The target is bacterial 7,8-dihydroneopterin aldolase.

Target sequence: MGVIRIHNMSFFGYHGVSQAEKEIGKRYTVDIELAYDTRKASVSDDLRDTINYEDVYRAVGELVTRNTFHLTETLAERIAQAVFETFEPVGLRVKVRKNNPPFPGNLDYIEIETTRGEI

Starting nanobody, numbered sequentially rather than by an antibody scheme: EVQLQASGGGLVQAGGSLRLSCAASGSDFLIPRMAWYRQSPGKERELVAKSTKSRTDYADSVKGRFTISNDAAKNTVDLQMNSLKPEDTAVYYCNARVFPLGSTDPDSIDVWGQGTQVTVSS

Computed backbone of the complex, before any changes:
């Protein structure tokens, strides 16, 4: 069992409930951890036996940039569902950070974490 | 809207081969999974093969004879059917699990192609 971690994938998206969020947009950052059996790939030394992180990056980017969800929870769940179904890892952890949330508060970001499978 | 177009069916003698192809068309979607199903008269539709980015799975009755392949650049999935038997006679359907893009609340959906008849004579 091994884990591939892809950190701080940054995309611009138009998620949120307010009209300002939907029109102006903001930067979202995403972490992905995929647990999978690395033994086959380590024995074969063959790219076809591992999870292609470029494909993961591209799928996450499409979900963040080409959708408009009201809640960051929805975005995180849809990323998790799409990645889990596409790559079939043993386990998956998704973290989505909404930077500079639009309210009169003093914080850097809100982070939503969701998991699938064994991780 | 996503549409699936299947082709490649026909009549073949037992022991022969056929290649089915399914192309997805449309814009603004992701396809996590593509699959082939088949349905014989009087039976339920059954999974023949499925393909994701990480694995392929086959029904026991076709393992070693059928090969599914995916071309992400063309959004196609092919089913190479070798050593065909009369029992493989069925209408074959391609299926895709689709995540629509560009919606405020998209759900994943299953999209089905029109069937293509495969007939294997003895």
């Amino acid at each position: 069992m091994g884990v591939i971690r892809i950190h701080n994938m940054s995309f611009f998206g138009y998620h949120g409930v307010s009209q300002a969020e939907k029109e102006i947009g903001k930067r979202y950052t995403v972490d992905i951890e995929l647990a999978y059996d690395t033994r086959k790939a380590s024995v074969s030394d063959d790219l076809r036996d591992t999870i292609n992180y470029e494909d993961v990056y591209r799928a996450v980017g499409e979900l963040v940039t080409r959708n408009t969800f009201h809640l960051t929870e929805t975005l995180a769940e849809r990323i998790a569902q799409a990645v889990f179904e596409t790559f079939e890892p043993v386990g998956l952890r998704v973290k989505v950070r909404k930077n500079n949330p639009p309210f009169p508060g003093n914080l850097d970001y809100i982070e939503i974490e969701t998991t699938r499978g064994e991780i | 809207e996503v549409q699936l177009q299947a082709s490649g069916g026909g009549l073949v003698q037992a022991g022969g081969s056929l290649r089915l192809s399914c192309a997805a068309s449309g814009s603004d979607f992701l396809i996590p999974r593509m699959a082939w199903y088949r349905q014989s008269p009087g039976k339920e539709r059954e999974l023949v093969a499925k393909s994701t980015k990480s694995r392929t799975d086959y029904a026991d009755s076709v393992k070693g004879r059928f090969t599914i392949s995916n071309d992400a650049a063309k959004n196609t999935v092919d089913l190479q059917m070798n050593s065909l038997k009369p029992e493989d006679t069925a209408v074959y359907y391609c299926n895709a699990r689709v995540f629509p893009l560009g919606s405020t609340d998209p759900d994943s959906i299953d999209v089905w192609g029109q069937g293509t008849q495969v007939t294997v004579s003895s």

All structures and binding effects here are computed predictions, not measurements.

## Trial 1: S54A and S108H

The binder mutations S54A in CDR2 and S108H in CDR3 have a neutral predicted effect. The starting design cannot be placed reliably on the target, whereas here A54 rests against target F87 and E88, and H108 grazes target Q81 and E85. These contacts bring no clear advantage, so the starting design remains the template.

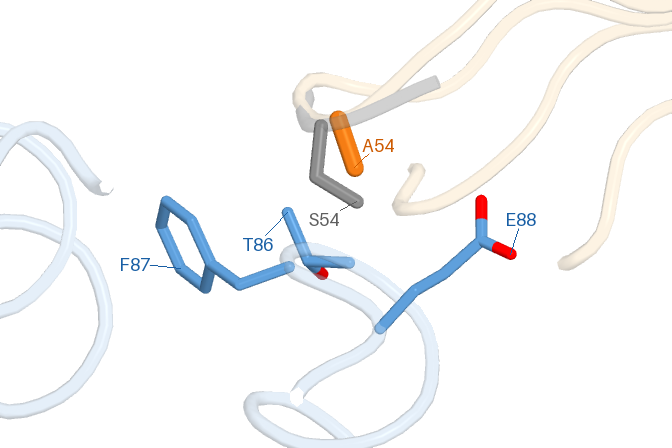
S54A, with the old side chain in gray, the new one in orange, and target T86, F87 and E88 in blue. In every panel, a dashed line is a polar contact in that particular model; the text goes by what most predictions agree on, which may be fewer bonds.

## Trial 2: P32K and S103L

Pairing P32K in CDR1 with S103L in CDR3 is disfavored by the calculation. Neither the template nor the variant has a dependable binding geometry, so contacts cannot explain the loss. Both mutations are dropped.

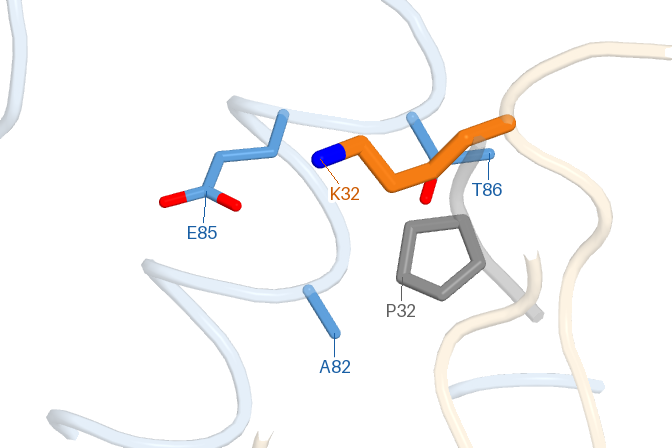
P32K with target A82, E85 and T86.

## Trial 3: S54T and F99V

S54T with F99V in CDR3 leaves the prediction essentially unchanged. T54 lies against target F87 and hydrogen-bonds to its backbone, while V99 only brushes target L63 and A82. A gain at one site could mask a loss at the other. The template stays.

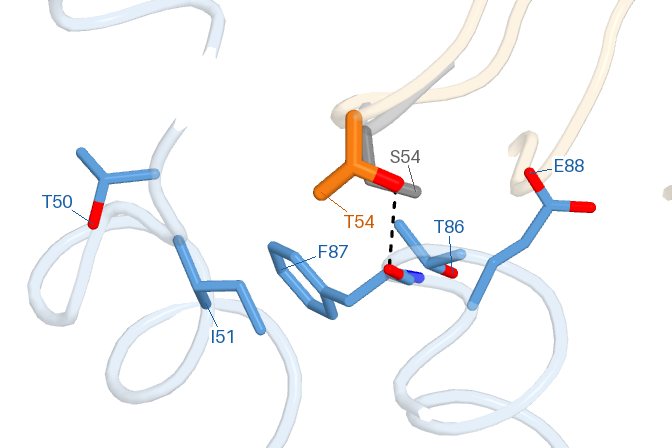
S54T with target T86, F87 and E88.

## Trial 4: S54A and L101F

With S54A and the CDR3 mutation L101F, the modelled interface improves, and this becomes the template. A54 again meets target F87 and E88, while F101 lies against target E62, L63 and R66. An aromatic ring plausibly suits that leucine and the aliphatic stems of its charged neighbors, though neither mutation is tested alone here.

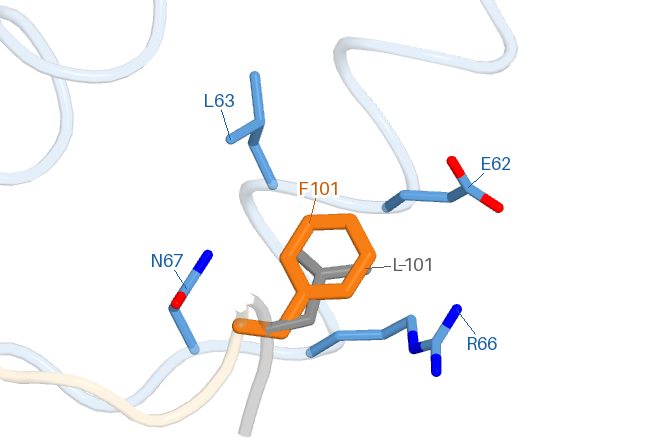
L101F with target E62, L63, R66 and N67.

## Trial 5: F101M

F101M is computed to be unfavorable. Methionine reaches the same target residues, E62, L63 and R66, so the difference probably lies in how it covers them: a flexible chain offers less flat surface than a ring and costs more to immobilize. F101 is kept.

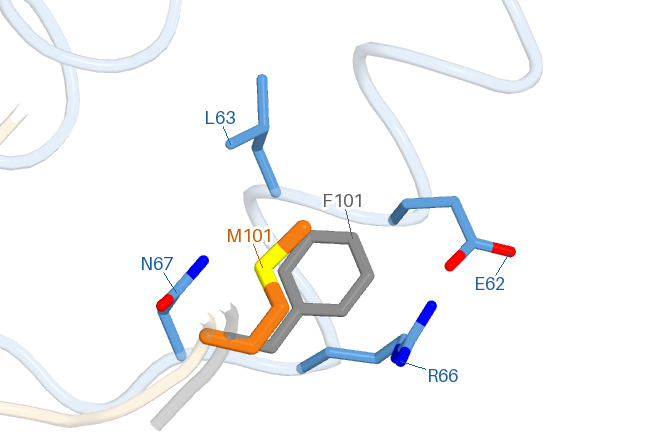
F101M with target E62, L63, R66 and N67.

## Trial 6: A54Q and F101P

The predicted effect of A54Q with F101P is strongly negative. The binder no longer has a reliable placement, where the template sets A54 against target F87 and E88, and F101 against the helix around target L63. Proline removes the aromatic ring and constrains the loop, and glutamine may crowd its site. Either could be responsible, and neither is kept.

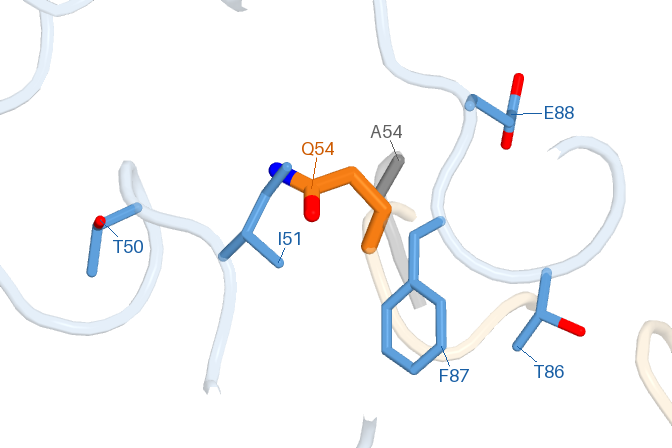
A54Q with target T86, F87 and E88.

## Trial 7: D28W and G102Y

A design carrying D28W in CDR1 and G102Y in CDR3 is expected to be a much weaker binder. In the template, D28 forms a salt bridge with target R66, and the G102 backbone hydrogen-bonds to target R66 and N67. The variant's position is uncertain, perhaps because the charge is lost or because the loop needs glycine to approach closely. It is discarded.

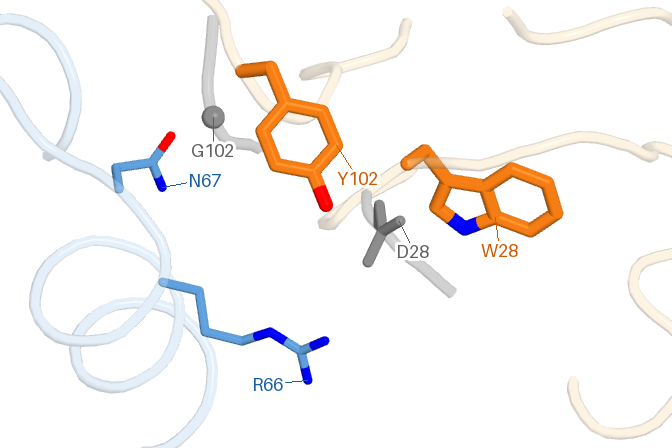
G102Y and D28W with target R66 and N67.

## Trial 8: D105S and P106I

The calculation is indifferent to D105S with P106I in CDR3. D105 only skims target R78, whereas S105 makes a backbone hydrogen bond to it. I106 preserves proline's backbone bond to that arginine and adds packing against target F69. Losing a negative charge near the arginine may offset these additions, and the template is unchanged.

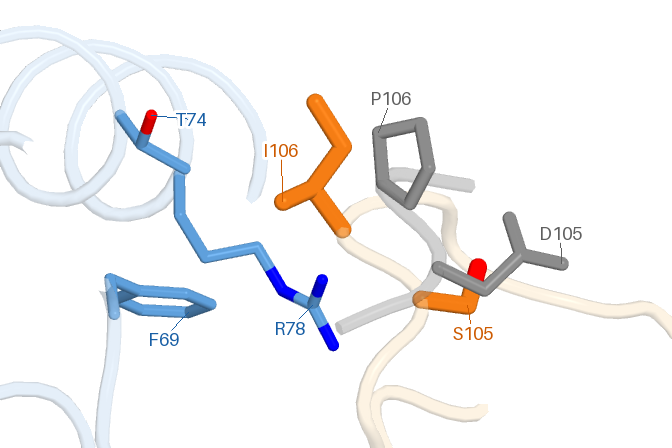
P106I and D105S with target F69, T74 and R78.

## Trial 9: R97Y and D105F

R97Y and D105F, both in CDR3, are together computed to be about neutral. Y97 still leans on target E85 but trades arginine's salt bridge there for a hydrogen bond to target Q81. Position 105 exchanges its marginal contact with target R78 for packing against target T74, while binder F99 loses its packing on target E85. Gains and losses appear to cancel, and the pair is not adopted.

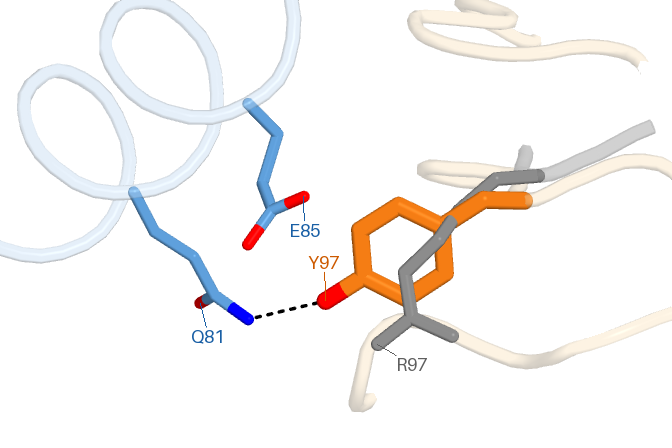
R97Y with target Q81 and E85.

## Trial 10: L30W and R97Y

When L30W in CDR1 accompanies R97Y, the modelled interface deteriorates. In the template, L30 lightly touches target A59, E62, L63 and A82, and R97 pairs with target E85. The variant cannot be positioned with confidence. Tryptophan may be too bulky, but removing the salt bridge could also contribute. L30 and R97 stay.

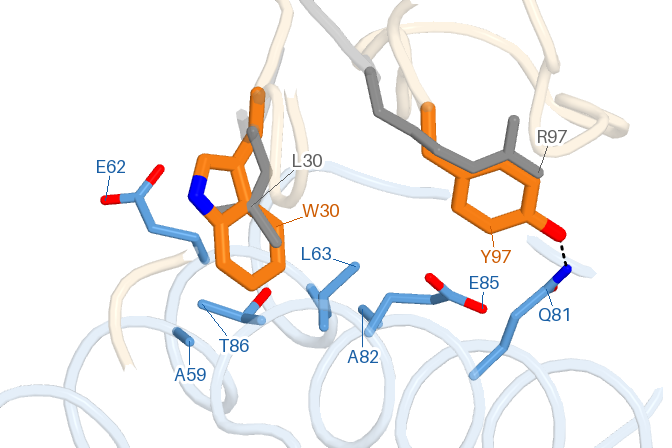
L30W and R97Y with target A59, E62, L63, Q81, A82 and E85.

## Trial 11: P32A

P32A is strongly favored by the calculation and enters the template. Alanine sits against target E85 and T86 just as proline does, but binder L30 now packs against target A59. Releasing proline's backbone constraint may let CDR1 settle more closely, so the benefit could arise beyond the mutated residue.

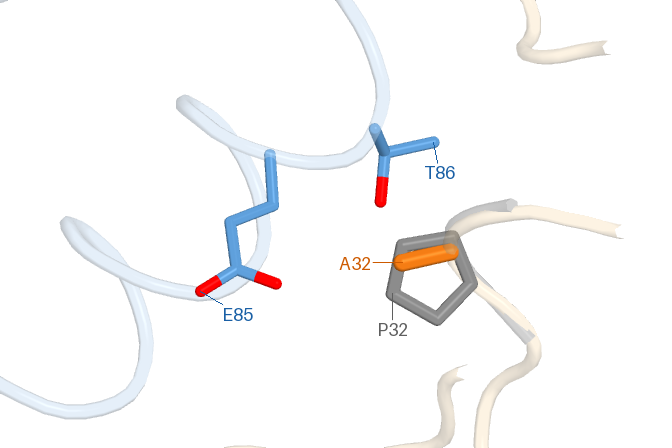
P32A with target E85 and T86.

## Trial 12: D28E

D28E makes no appreciable difference to the prediction. Both acids form a salt bridge with target R66, suggesting that this pairing tolerates an extra methylene group. The template retains D28.

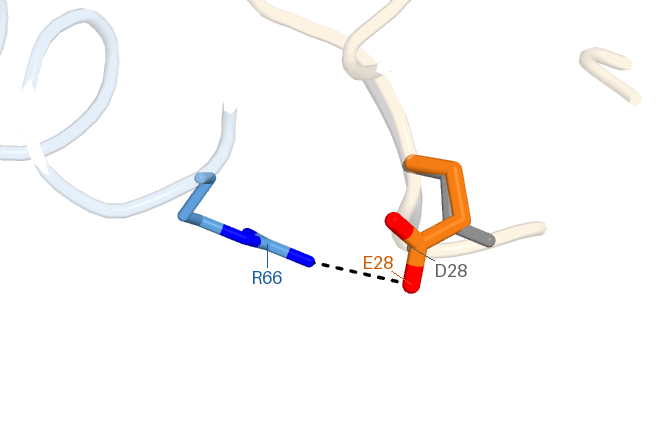
D28E with target R66.

## Trial 13: F99W and S108H

For F99W with S108H, the predicted effect is negative. W99 keeps phenylalanine's packing against target R78, Q81, A82 and E85 and adds a hydrogen bond to that glutamate, which H108, like serine, also bonds to. The contacts do not account for the decline, although two larger side chains might crowd the site. Neither is carried forward.

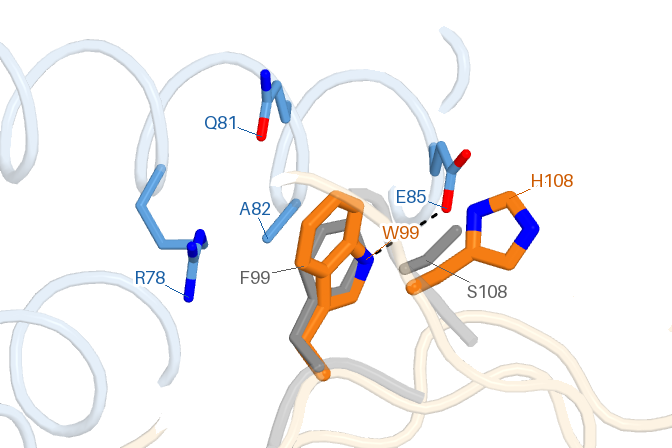
F99W and S108H with target R78, Q81, A82 and E85.

## Trial 14: Y58V and S108P

Y58V in CDR2 with S108P is computed to be favorable, and both join the template. Position 58 has no persistent target contact before or after. P108 gives up serine's hydrogen bond to target E85 and rests against target Q81. Proline may stiffen CDR3 usefully, but an indirect contribution from V58 cannot be excluded.

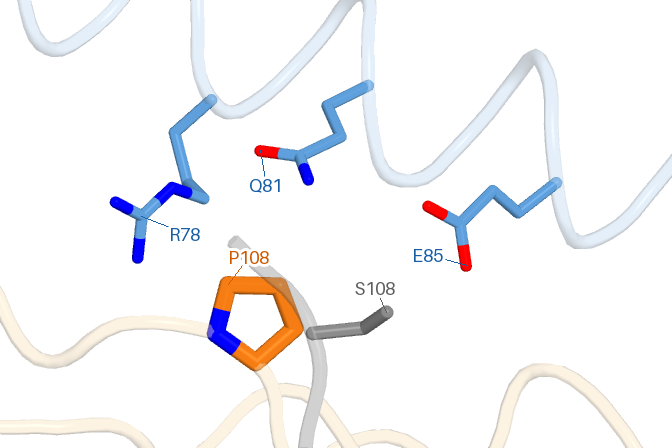
S108P with target R78, Q81 and E85.

## Trial 15: I31L and P106T

I31L in CDR1 with P106T is expected to give a stronger binder, and both are kept. Unlike I31, which has no lasting contact, L31 just reaches target T86. T106 maintains the backbone hydrogen bond to target R78. Such small contact changes leave the gain unexplained, and neither mutation can be credited alone.

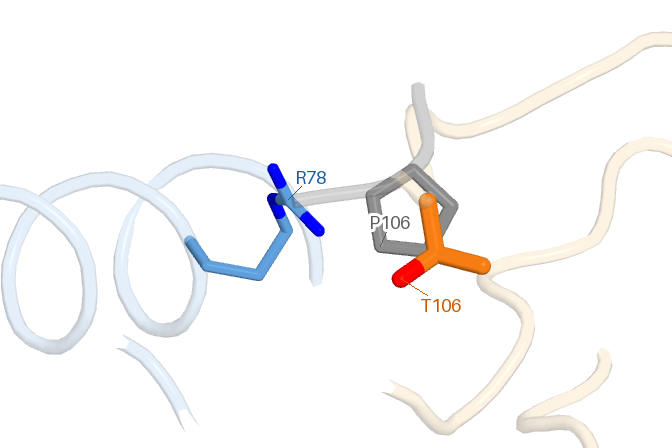
P106T with target R78.

## The resulting design

The best design carries I31L, P32A, S54A, Y58V, L101F, P106T and S108P. It has a confidently modelled interface and is expected to be a much stronger binder than the starting nanobody.

Its sequence: EVQLQASGGGLVQAGGSLRLSCAASGSDFLLARMAWYRQSPGKERELVAKSTKARTDVADSVKGRFTISNDAAKNTVDLQMNSLKPEDTAVYYCNARVFPFGSTDTDPIDVWGQGTQVTVSS

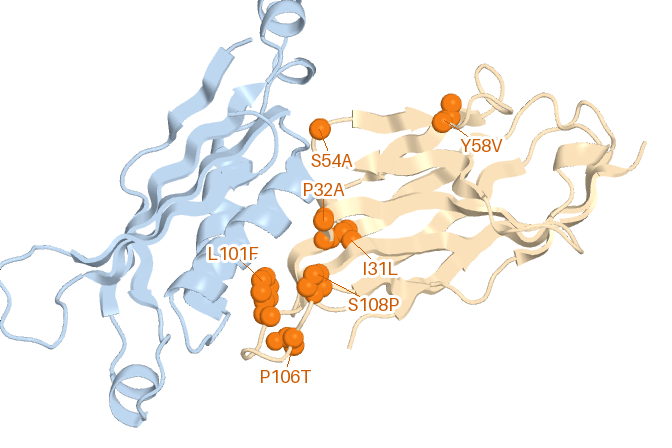
The final complex, with the target in pale blue, the binder in pale orange and side chains that differ from the start as orange spheres.

## What the predictions favor

The predictions favor nonpolar packing on the target's helices, surrounded by complementary charges. Binder F101 covers target E62, L63 and R66, where phenylalanine is preferred to methionine, and binder F99 covers target R78, Q81, A82 and E85. In CDR1, L30 meets target A59 and L63, while alanine in place of proline at 32, against target E85 and T86, gives the only gain traced to a single mutation. The small binder residue A54 fits against target F87 and E88.

Binder acids D28 and D107 pair with target R66 and R78, respectively, and glutamate serves about as well at 28. Binder K50 and R55 pair with target E88, which also hydrogen-bonds to binder T52. Binder K53 pairs with target D55, and binder R97 with target E85, though tyrosine at 97 is tolerated alongside D105F. Backbone hydrogen bonds link binder G102 to target N67 and T68, and binder position 106 to target R78, the latter with proline, isoleucine or threonine alike.

The calculations argue most strongly against A54Q with F101P and D28W with G102Y. They also disfavor P32K with S103L, L30W with R97Y, and F99W with S108H. Each pair enlarges at least one side chain, so added bulk at these sites deserves caution, although no individual culprit is established. Extra contacts alone do not reliably improve predicted binding.